# Antibody variants against a GCN5-like N-acetyltransferase

The target is a GCN5-like N-acetyltransferase from Pseudomonadota.

Target sequence (residues cited without a prefix): MLARVAIRRYLDVERTVRLDDDIDAIFFEASNTKSFENEAARLAFRERWLGRYLRDDPQFAYLAVTPKGNVVGYLVGSVDGPASNRSAEAGGIAAFRDVNKLYPAHLHVNMAPLYRGLGIGGRLIDAFIADARHAEAAGVHVVTGATSANVRFYNRNGFREIARGGPADTLVCLVRAFG

Starting antibody Fv (heavy chain H:, light chain L:, each numbered sequentially): VH: EVQLVESGGGLIQPGGSLRLSCAASGLDFGNRAYSWVRQAPGKGLEWVSVIWASRTTDYADSVKGRFTISRDNSKNTLYLQMNSLRAEDTAVYYCARHNHSKLSWGQGTLVTVSS VL: DIQMTQSPSSLSASVGDRVTITCQASQDIGMYLNWYQQKPGKAPKLLIYDADDLHTGVPSRFSGSGSGTDFTFTISSLQPEDIATYYCQQDKILPLTFGQGTRLEIK

Backbone model:
């Protein structure tokens, strides 16, 4: 039986040796990018999708933690505008520009493999949304592959497709409005 | 089932330098932290250094400024550059992979610092 | 730094005996405590992690207990192959620190 899991704010957990190791392991395991040209590229990838959120927006970071202190999932996010959401803007995806202006908050959520499909990702999202609503965000968006299993996950968590874009419309932007 | 194999140990005079290597087999070398841990003859275990997946490093006070941990993820290899060696650095040096609370250890390589 | 103190430093026991080794941390480490076995000439081998969880493949005669600052390692029925030095180790914060070791011998 899987261990009982609590949702904790990143800023509220005690910094331990395991914390950083667990988060990094979940991040790299979940990534579609499995190899890098060099270590600088690996560090830049980590910084873009994880590190800058933990550094710049730690108040919007959440961990799924077992009773013994193991991290088995995380969510990082931001309520900042387009300047901080580089995937929608940097990708040149014009279809997502208007959504990003209306719903600049965004998140990334990942679970360790053995803890997927247990509703824990949804609990991480709920914690983010509570704080994002308090920060007066109107909603939150995510971008994922249009045929990805992630679409079902986000739909179950109240996100709805609002735009498609990228090459051959392979990307979808999903929004959960808070009103 | 990770296997770790250390090499590069030997006899060196005080003030000398050595570079230890640790070849890792198995999956996910780049996703985990790795440590060096040493054991002086007839003594206990002493943690020396860690390198994280982020490439951030930490060192025991006894080796700061003299030892440098590094990794080459393309070769699945961990390194320890040891400079300004002292007699008290004489030990078997183990590399260890972190998996949550669990350390998996290599067989060790002996470094002897003697004049 | 967190100091780890093991007791006893050495002990002798007979096959079939219950063996108990204690470990005390200088400050609260929760359940961030692990137990290792080291046979002469070999690398340490993990037995118990997170104070009381048995590592895969480790015989059930080995167990751990405790939390906070006081921890106990037990061999319920000593076997000849258990001759080794045993170390506790905390992994709550750096530097990782080990107890001084307990040498176990068969009488």
């Amino acid at each position: 039986m899987l261990a009982r899991v609590a949702i904790r704010r990143y800023l509220d957990v005690e910094r331990t040796v395991r914390l950083d190791d667990d988060i990094d392991a979940i991040f790299f395991e979940a990534s579609n990018t499995k190899s890098f040209e060099n270590e600088a590229a690996r560090l830049a990838f980590r910084e873009r999708w994880l590190g800058r959120y933990l550094r710049d927006d730690p108040q919007f970071a959440y961990l799924a933690v077992t009773p013994k202190g193991n991290v088995v999932g995380y969510l990082v996010g931001s309520v900042d505008g387009p300047a901080s959401n580089r995937s929608a803007e940097a990708g040149g995806i014009a279809a997502f520009r208007d959504v990003n202006k209306l719903y600049p908050a965004h998140l990334h959520v990942n679970m360790a493999p053995l803890y997927r499909g247990l509703g824990i990702g949804g609990r991480l999202i709920d914690a983010f949304i509570a704080d994002a609503r308090h920060a007066e965000a109107a909603g939150v968006h995510v971008v994922t592959g249009a045929t990805s299993a992630n679409v079902r996950f986000y739909n179950r968590n109240g996100f709805r497709e609002i735009a498609r874009g990228g090459p051959a419309d392979t990307l979808v932007c999903l929004v959960r409005a808070f009103g | 089932e990770v296997q770790l194999v250390e090499s590069g140990g030997g006899l060196i005079q005080p003030g000398g330098s050595l570079r230890l290597s640790c070849a890792a087999s198995g999956l996910d070398f780049g996703n985990r932290a790795y440590s060096w841990v040493r054991q002086a003859p007839g003594k206990g275990l002493e943690w020396v250094s860690v390198i994280w997946a982020s490439r951030t490093t930490d060192y025991a006070d006894s080796v700061k400024g003299r030892f440098t941990i590094s990794r080459d993820n393309s070769k699945n290899t961990l390194y320890l550059q040891m400079n300004s060696l002292r007699a008290e650095d004489t030990a078997v040096y183990y590399c260890a992979r972190h998996n949550h609370s669990k350390l998996s250890w290599g067989q060790g390589t002996l470094v002897t610092v003697s004049s | 730094d967190i100091q780890m103190t093991q007791s006893p430093s050495s002990l002798s026991a007979s096959v079939g005996d219950r063996v108990t080794i204690t470990c005390q941390a200088s400050q609260d480490i929760g359940m961030y405590l692990n137990w290792y076995q080291q046979k002469p000439g070999k690398a340490p081998k993990l037995l118990i992690y997170d104070a009381d969880d048995l590592h895969t493949g480790v015989p059930s005669r080995f167990s751990g207990s405790g939390s906070g600052t006081d921890f106990t390692f037990t061999i319920s029925s000593l076997q000849p192959e258990d001759i080794a030095t045993y170390y506790c180790q905390q992994d709550k914060i750096l530097p990782l620190t080990f107890g001084q070791g307990t040498r176990l011998e068969i009488k």

All structures here are computational predictions, and all outcomes are calculated at their binding interfaces rather than measured.

## H:p.Asn31Tyr

With H:p.Asn31Tyr, the variant scores far below the template, which is the best design so far and at this point the starting antibody. H:Asn31, in CDR-H1, rests against target Phe28. Tyrosine might seem a natural partner for that ring, but the variant has no reliable predicted binding mode. The site may lack room for a rigid aromatic group.

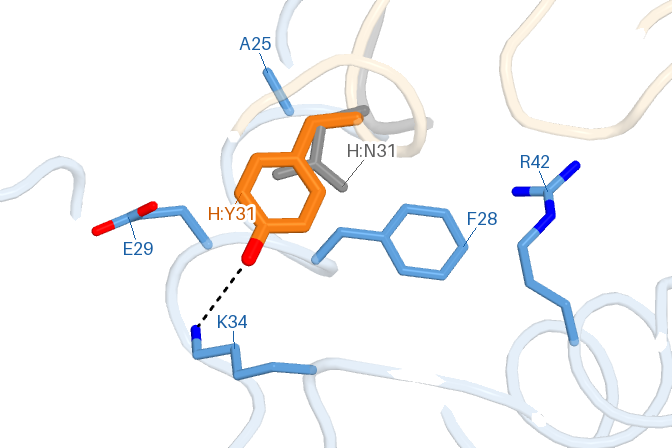
H:p.Asn31Tyr near Phe28, Glu29 and Lys34, with the old side chain in gray, the new one in orange and target residues in blue. Here and below, any dashes link polar atoms that lie close in one sampled model; the description keeps to bonds found in a majority of the models.

## H:p.Asn31Arg

The mutation H:p.Asn31Arg is predicted to be damaging. Arginine keeps the Phe28 contact and adds a salt bridge to Glu29, while H:Trp52 gains packing against Asp20. However, the new positive charge also sits close to target Lys34. Repulsion there may outweigh the salt bridge, so the template keeps asparagine.

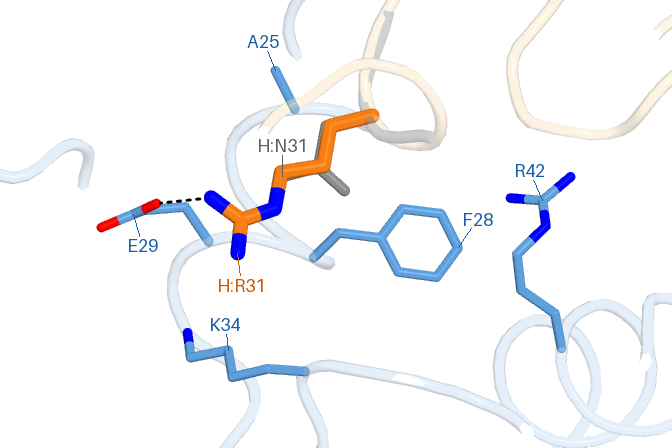
H:p.Asn31Arg with target Phe28, Glu29 and Lys34.

## H:p.Gly30Tyr and H:p.Asn31Met

Together, H:p.Gly30Tyr and H:p.Asn31Met score well below the template. The original glycine makes a backbone hydrogen bond to target Arg42, and its neighbour touches Phe28. With both enlarged, the complex cannot be modelled with confidence. Crowding of CDR-H1 is plausible, but this variant cannot separate the two mutations.

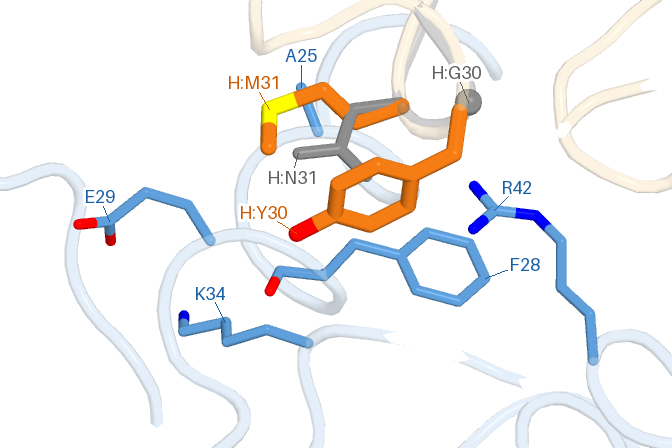
H:p.Gly30Tyr and H:p.Asn31Met laid onto the template's pose, near target Phe28 and Arg42.

## H:p.Gly30Asp

A strongly damaging effect is predicted for H:p.Gly30Asp. Aspartate could in principle pair with Arg42, yet no dependable pose emerges. The template reaches Arg42 through the backbone, and glycine may allow a conformation or close approach that a side chain obstructs.

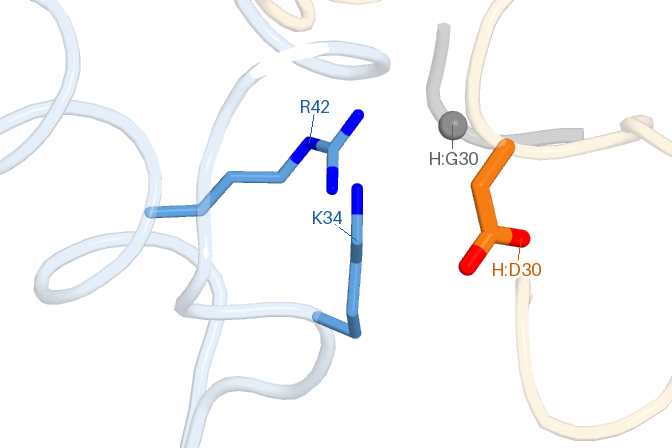
H:p.Gly30Asp beside target Lys34 and Arg42.

## L:p.Tyr32Asn and L:p.Leu94Glu

The pair L:p.Tyr32Asn and L:p.Leu94Glu is predicted to be highly damaging. In the template, L:Tyr32 of CDR-L1 lies against Thr16 and Arg18, and L:Leu94 of CDR-L3 against Val17. The variant, whose placement is uncertain, trades an aromatic ring for a small amide and puts a charge beside a hydrophobic side chain. Either could account for the loss.

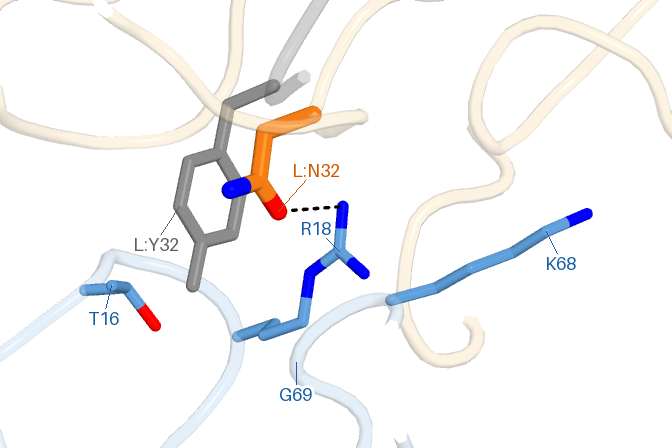
L:p.Tyr32Asn, one of the two mutations, with target Thr16 and Arg18.

## L:p.Tyr32Gly

On its own, L:p.Tyr32Gly scores far below the template. Glycine removes the ring that covers Thr16 and Arg18, and again no convincing complex is predicted. Both replacements of this tyrosine are consistent with a need for its broad packing surface, although only this one tests the position alone.

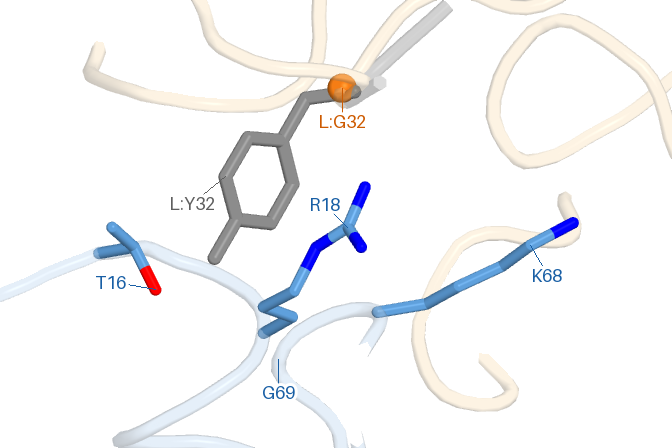
L:p.Tyr32Gly with target Thr16, Arg18 and Lys68.

## H:p.Ser101Phe

The H:p.Ser101Phe variant scores below the template. The CDR-H3 serine only grazes Arg18, which might suggest space to fill, but phenylalanine leaves the pose unresolved. Arg18 already forms salt bridges with L:Asp50 and L:Asp91, and a bulky ring may disturb that arrangement.

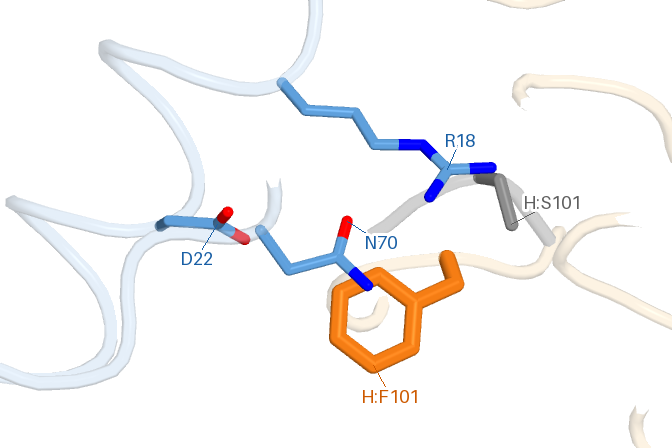
H:p.Ser101Phe near target Arg18, Asp22 and Asn70.

## H:p.Gly30Ile

H:p.Gly30Ile is predicted to be severely damaging. The template's backbone hydrogen bond to Arg42 gives way to a model with no trustworthy placement. Acidic and branched hydrophobic replacements thus fare alike, as does the pair containing tyrosine, which suggests that the difficulty is having a side chain here at all.

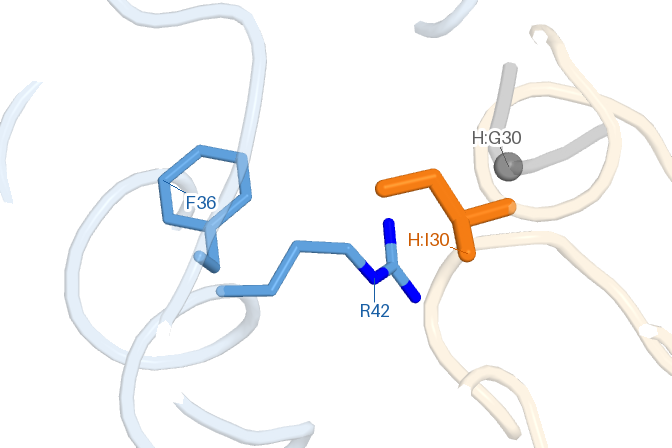
H:p.Gly30Ile beside target Phe36 and Arg42.

## H:p.Arg32Leu

H:p.Arg32Leu is predicted to be advantageous, and the variant becomes the template. The CDR-H1 arginine forms a salt bridge with Asp21, whereas leucine makes no persistent contact with the target. The backbone hydrogen bond from H:Ala33 to Asp21 also disappears. These losses do not explain the improvement.

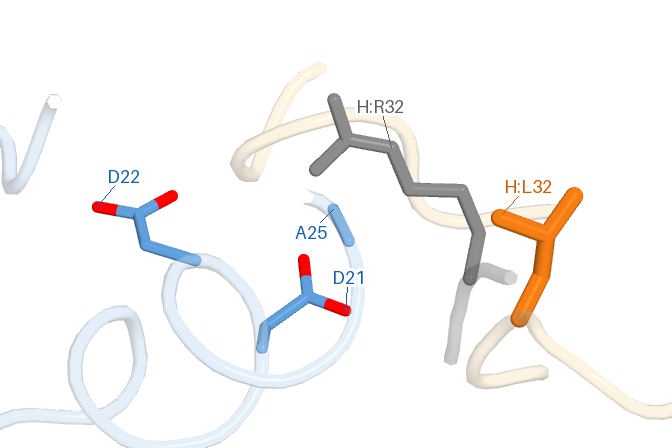
H:p.Arg32Leu with target Asp21, Asp22 and Ala25.

## H:p.Leu32Arg and H:p.Trp52Tyr

Combining H:p.Leu32Arg with H:p.Trp52Tyr gives a variant that scores above the leucine template and replaces it. The restored arginine forms salt bridges with Asp21 and Asp22 and packs against Ala25. In CDR-H2, where tryptophan leans on Val17, tyrosine hydrogen-bonds to that residue's backbone and packs against Asp20 and Asp21.

H:Ala33 regains its hydrogen bond to Asp21 and also packs there, and H:His100 comes against Asn70. Lost are the backbone bond from H:His100 to Asp21, the L:Tyr32 contact with Gly69 and the L:Asp50 bond to Asn70.

Because arginine is back, this variant differs from the starting antibody only by H:p.Trp52Tyr, which therefore accounts for the gain over the start. A smaller ring with a hydroxyl probably suits this polar surface better.

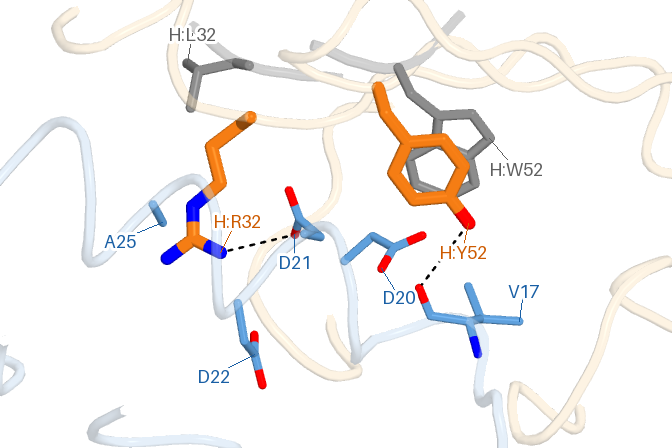
H:p.Leu32Arg and H:p.Trp52Tyr with target Val17, Asp20, Asp21, Asp22 and Ala25.

## L:p.Lys92Leu

L:p.Lys92Leu drops the variant far below the template. The CDR-L3 lysine makes a salt bridge with Glu14 and a backbone-to-backbone hydrogen bond with Val17, while leucine merely brushes Thr16 and Val17. In addition, H:Tyr52 loses its Val17 bond and Asp21 packing, and L:Leu96 loses contact with Val17. The lysine appears to hold this target loop in place for both chains, and it is retained.

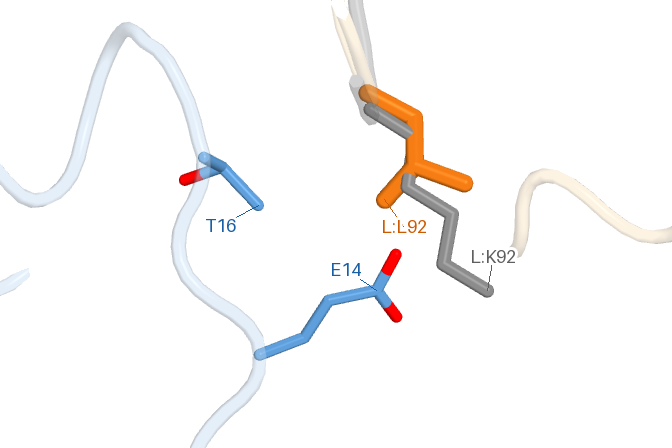
L:p.Lys92Leu with target Glu14 and Thr16.

## H:p.His100Ser

An advantageous effect is predicted for H:p.His100Ser, which is carried forward. In CDR-H3, histidine hydrogen-bonds to Asp22 and packs against Asn70. Serine bonds to both and restores the backbone hydrogen bond to Asp21, and L:Asp50 recovers its bond to Asn70. The small hydroxyl side chain seems to let these polar groups meet more closely than the imidazole ring does.

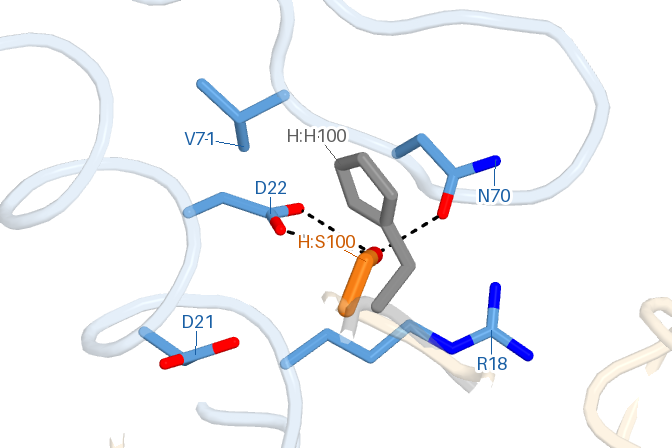
H:p.His100Ser among target Arg18, Asp21, Asp22 and Asn70.

## H:p.Asn31Asp and L:p.Asp91Leu

The variant carrying H:p.Asn31Asp and L:p.Asp91Leu scores below the template. H:Asp31 preserves the packing against Phe28. In CDR-L3, however, leucine gives up the salt bridge to Arg18 for a glancing contact with Val17. H:Ser101 gains a hydrogen bond to Arg18 and H:Arg55 is no longer near the like-charged Arg42, but the H:Tyr52 contact with Asp21 and the L:Asp50 bond to Asn70 are lost. The missing salt bridge is a likely cause, though neither mutation is tested alone.

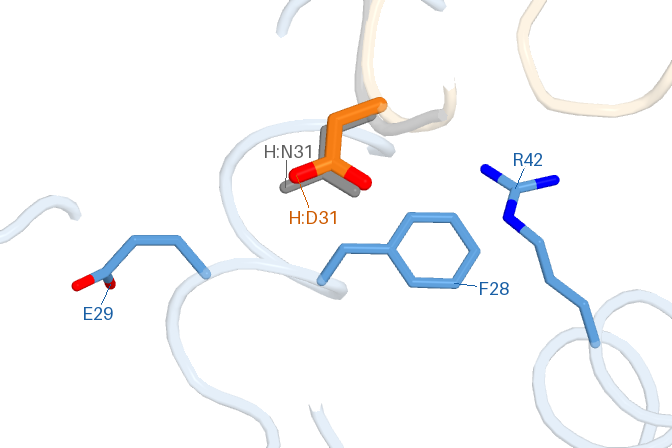
H:p.Asn31Asp, one of the two mutations, with target Phe28, Glu29 and Arg42.

## H:p.Asn31Gln and L:p.Ile93Gly

H:p.Asn31Gln with L:p.Ile93Gly is predicted to be tolerated, scoring about level with the template, which stays in place. Glutamine packs against Phe28 as asparagine does, and glycine removes only a marginal CDR-L3 contact with Val17. H:Tyr52 and H:His98 now pack against Val17, perhaps offsetting the loss of its backbone bonds to H:Tyr52 and L:Lys92 and of the H:Tyr52 contact with Asp21.

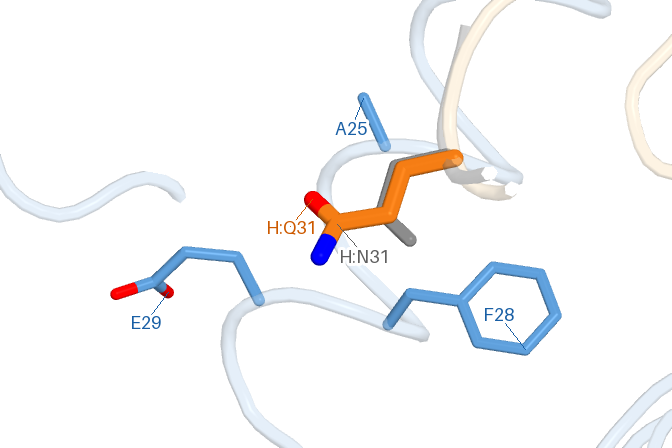
H:p.Asn31Gln, one of the two mutations, with target Ala25, Phe28 and Glu29.

## The resulting design

The best design carries H:p.Trp52Tyr and H:p.His100Ser. It scores far above the starting antibody, and its interface is predicted with confidence.

Final sequence: VH: EVQLVESGGGLIQPGGSLRLSCAASGLDFGNRAYSWVRQAPGKGLEWVSVIYASRTTDYADSVKGRFTISRDNSKNTLYLQMNSLRAEDTAVYYCARHNSSKLSWGQGTLVTVSS VL: DIQMTQSPSSLSASVGDRVTITCQASQDIGMYLNWYQQKPGKAPKLLIYDADDLHTGVPSRFSGSGSGTDFTFTISSLQPEDIATYYCQQDKILPLTFGQGTRLEIK

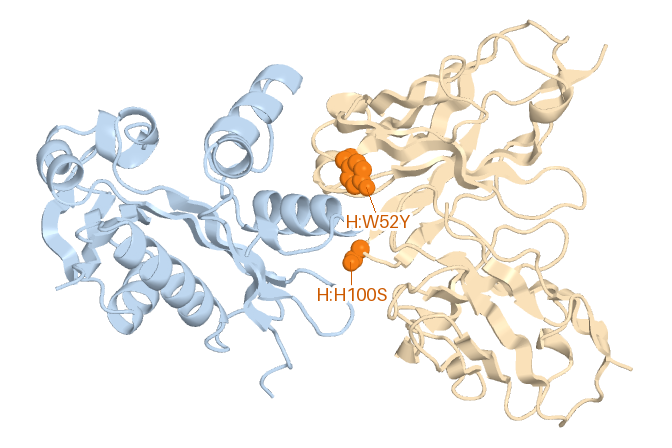
The final complex, with the target in pale blue, the antibody in pale orange and side chains that differ from the start as orange spheres.

## What the predictions favor

At the acidic stretch from Asp20 to Asp22, the predictions favor well-fitted hydrogen-bonding groups: tyrosine at H:52, which also reaches the Val17 backbone, and serine at H:100, which also reaches Asn70. H:Arg32 pairs with Asp21, although the leucine variant suggests that this bridge is dispensable.

Along the target segment from Glu14 to Arg18, they favor lysine at L:92 for Glu14, the aromatic L:Tyr32 over Thr16 and Arg18, and probably aspartate at L:91 and leucine at L:94. Other modelled contacts are not tested by mutation: L:Leu96 covers Val17, L:Asp50 pairs with Arg18, L:Asp52 and L:Asp53 pair with Lys68, and H:Arg55 and the framework residue H:Asn73 engage Glu39.

Glycine is preferred at H:30, and a modest neutral amide at H:31 against Phe28. The changes to avoid, on these predictions, are side chains at H:30, tyrosine or arginine at H:31, a bulky ring at H:101, and removal of the L:Tyr32 ring or the L:Lys92 charge.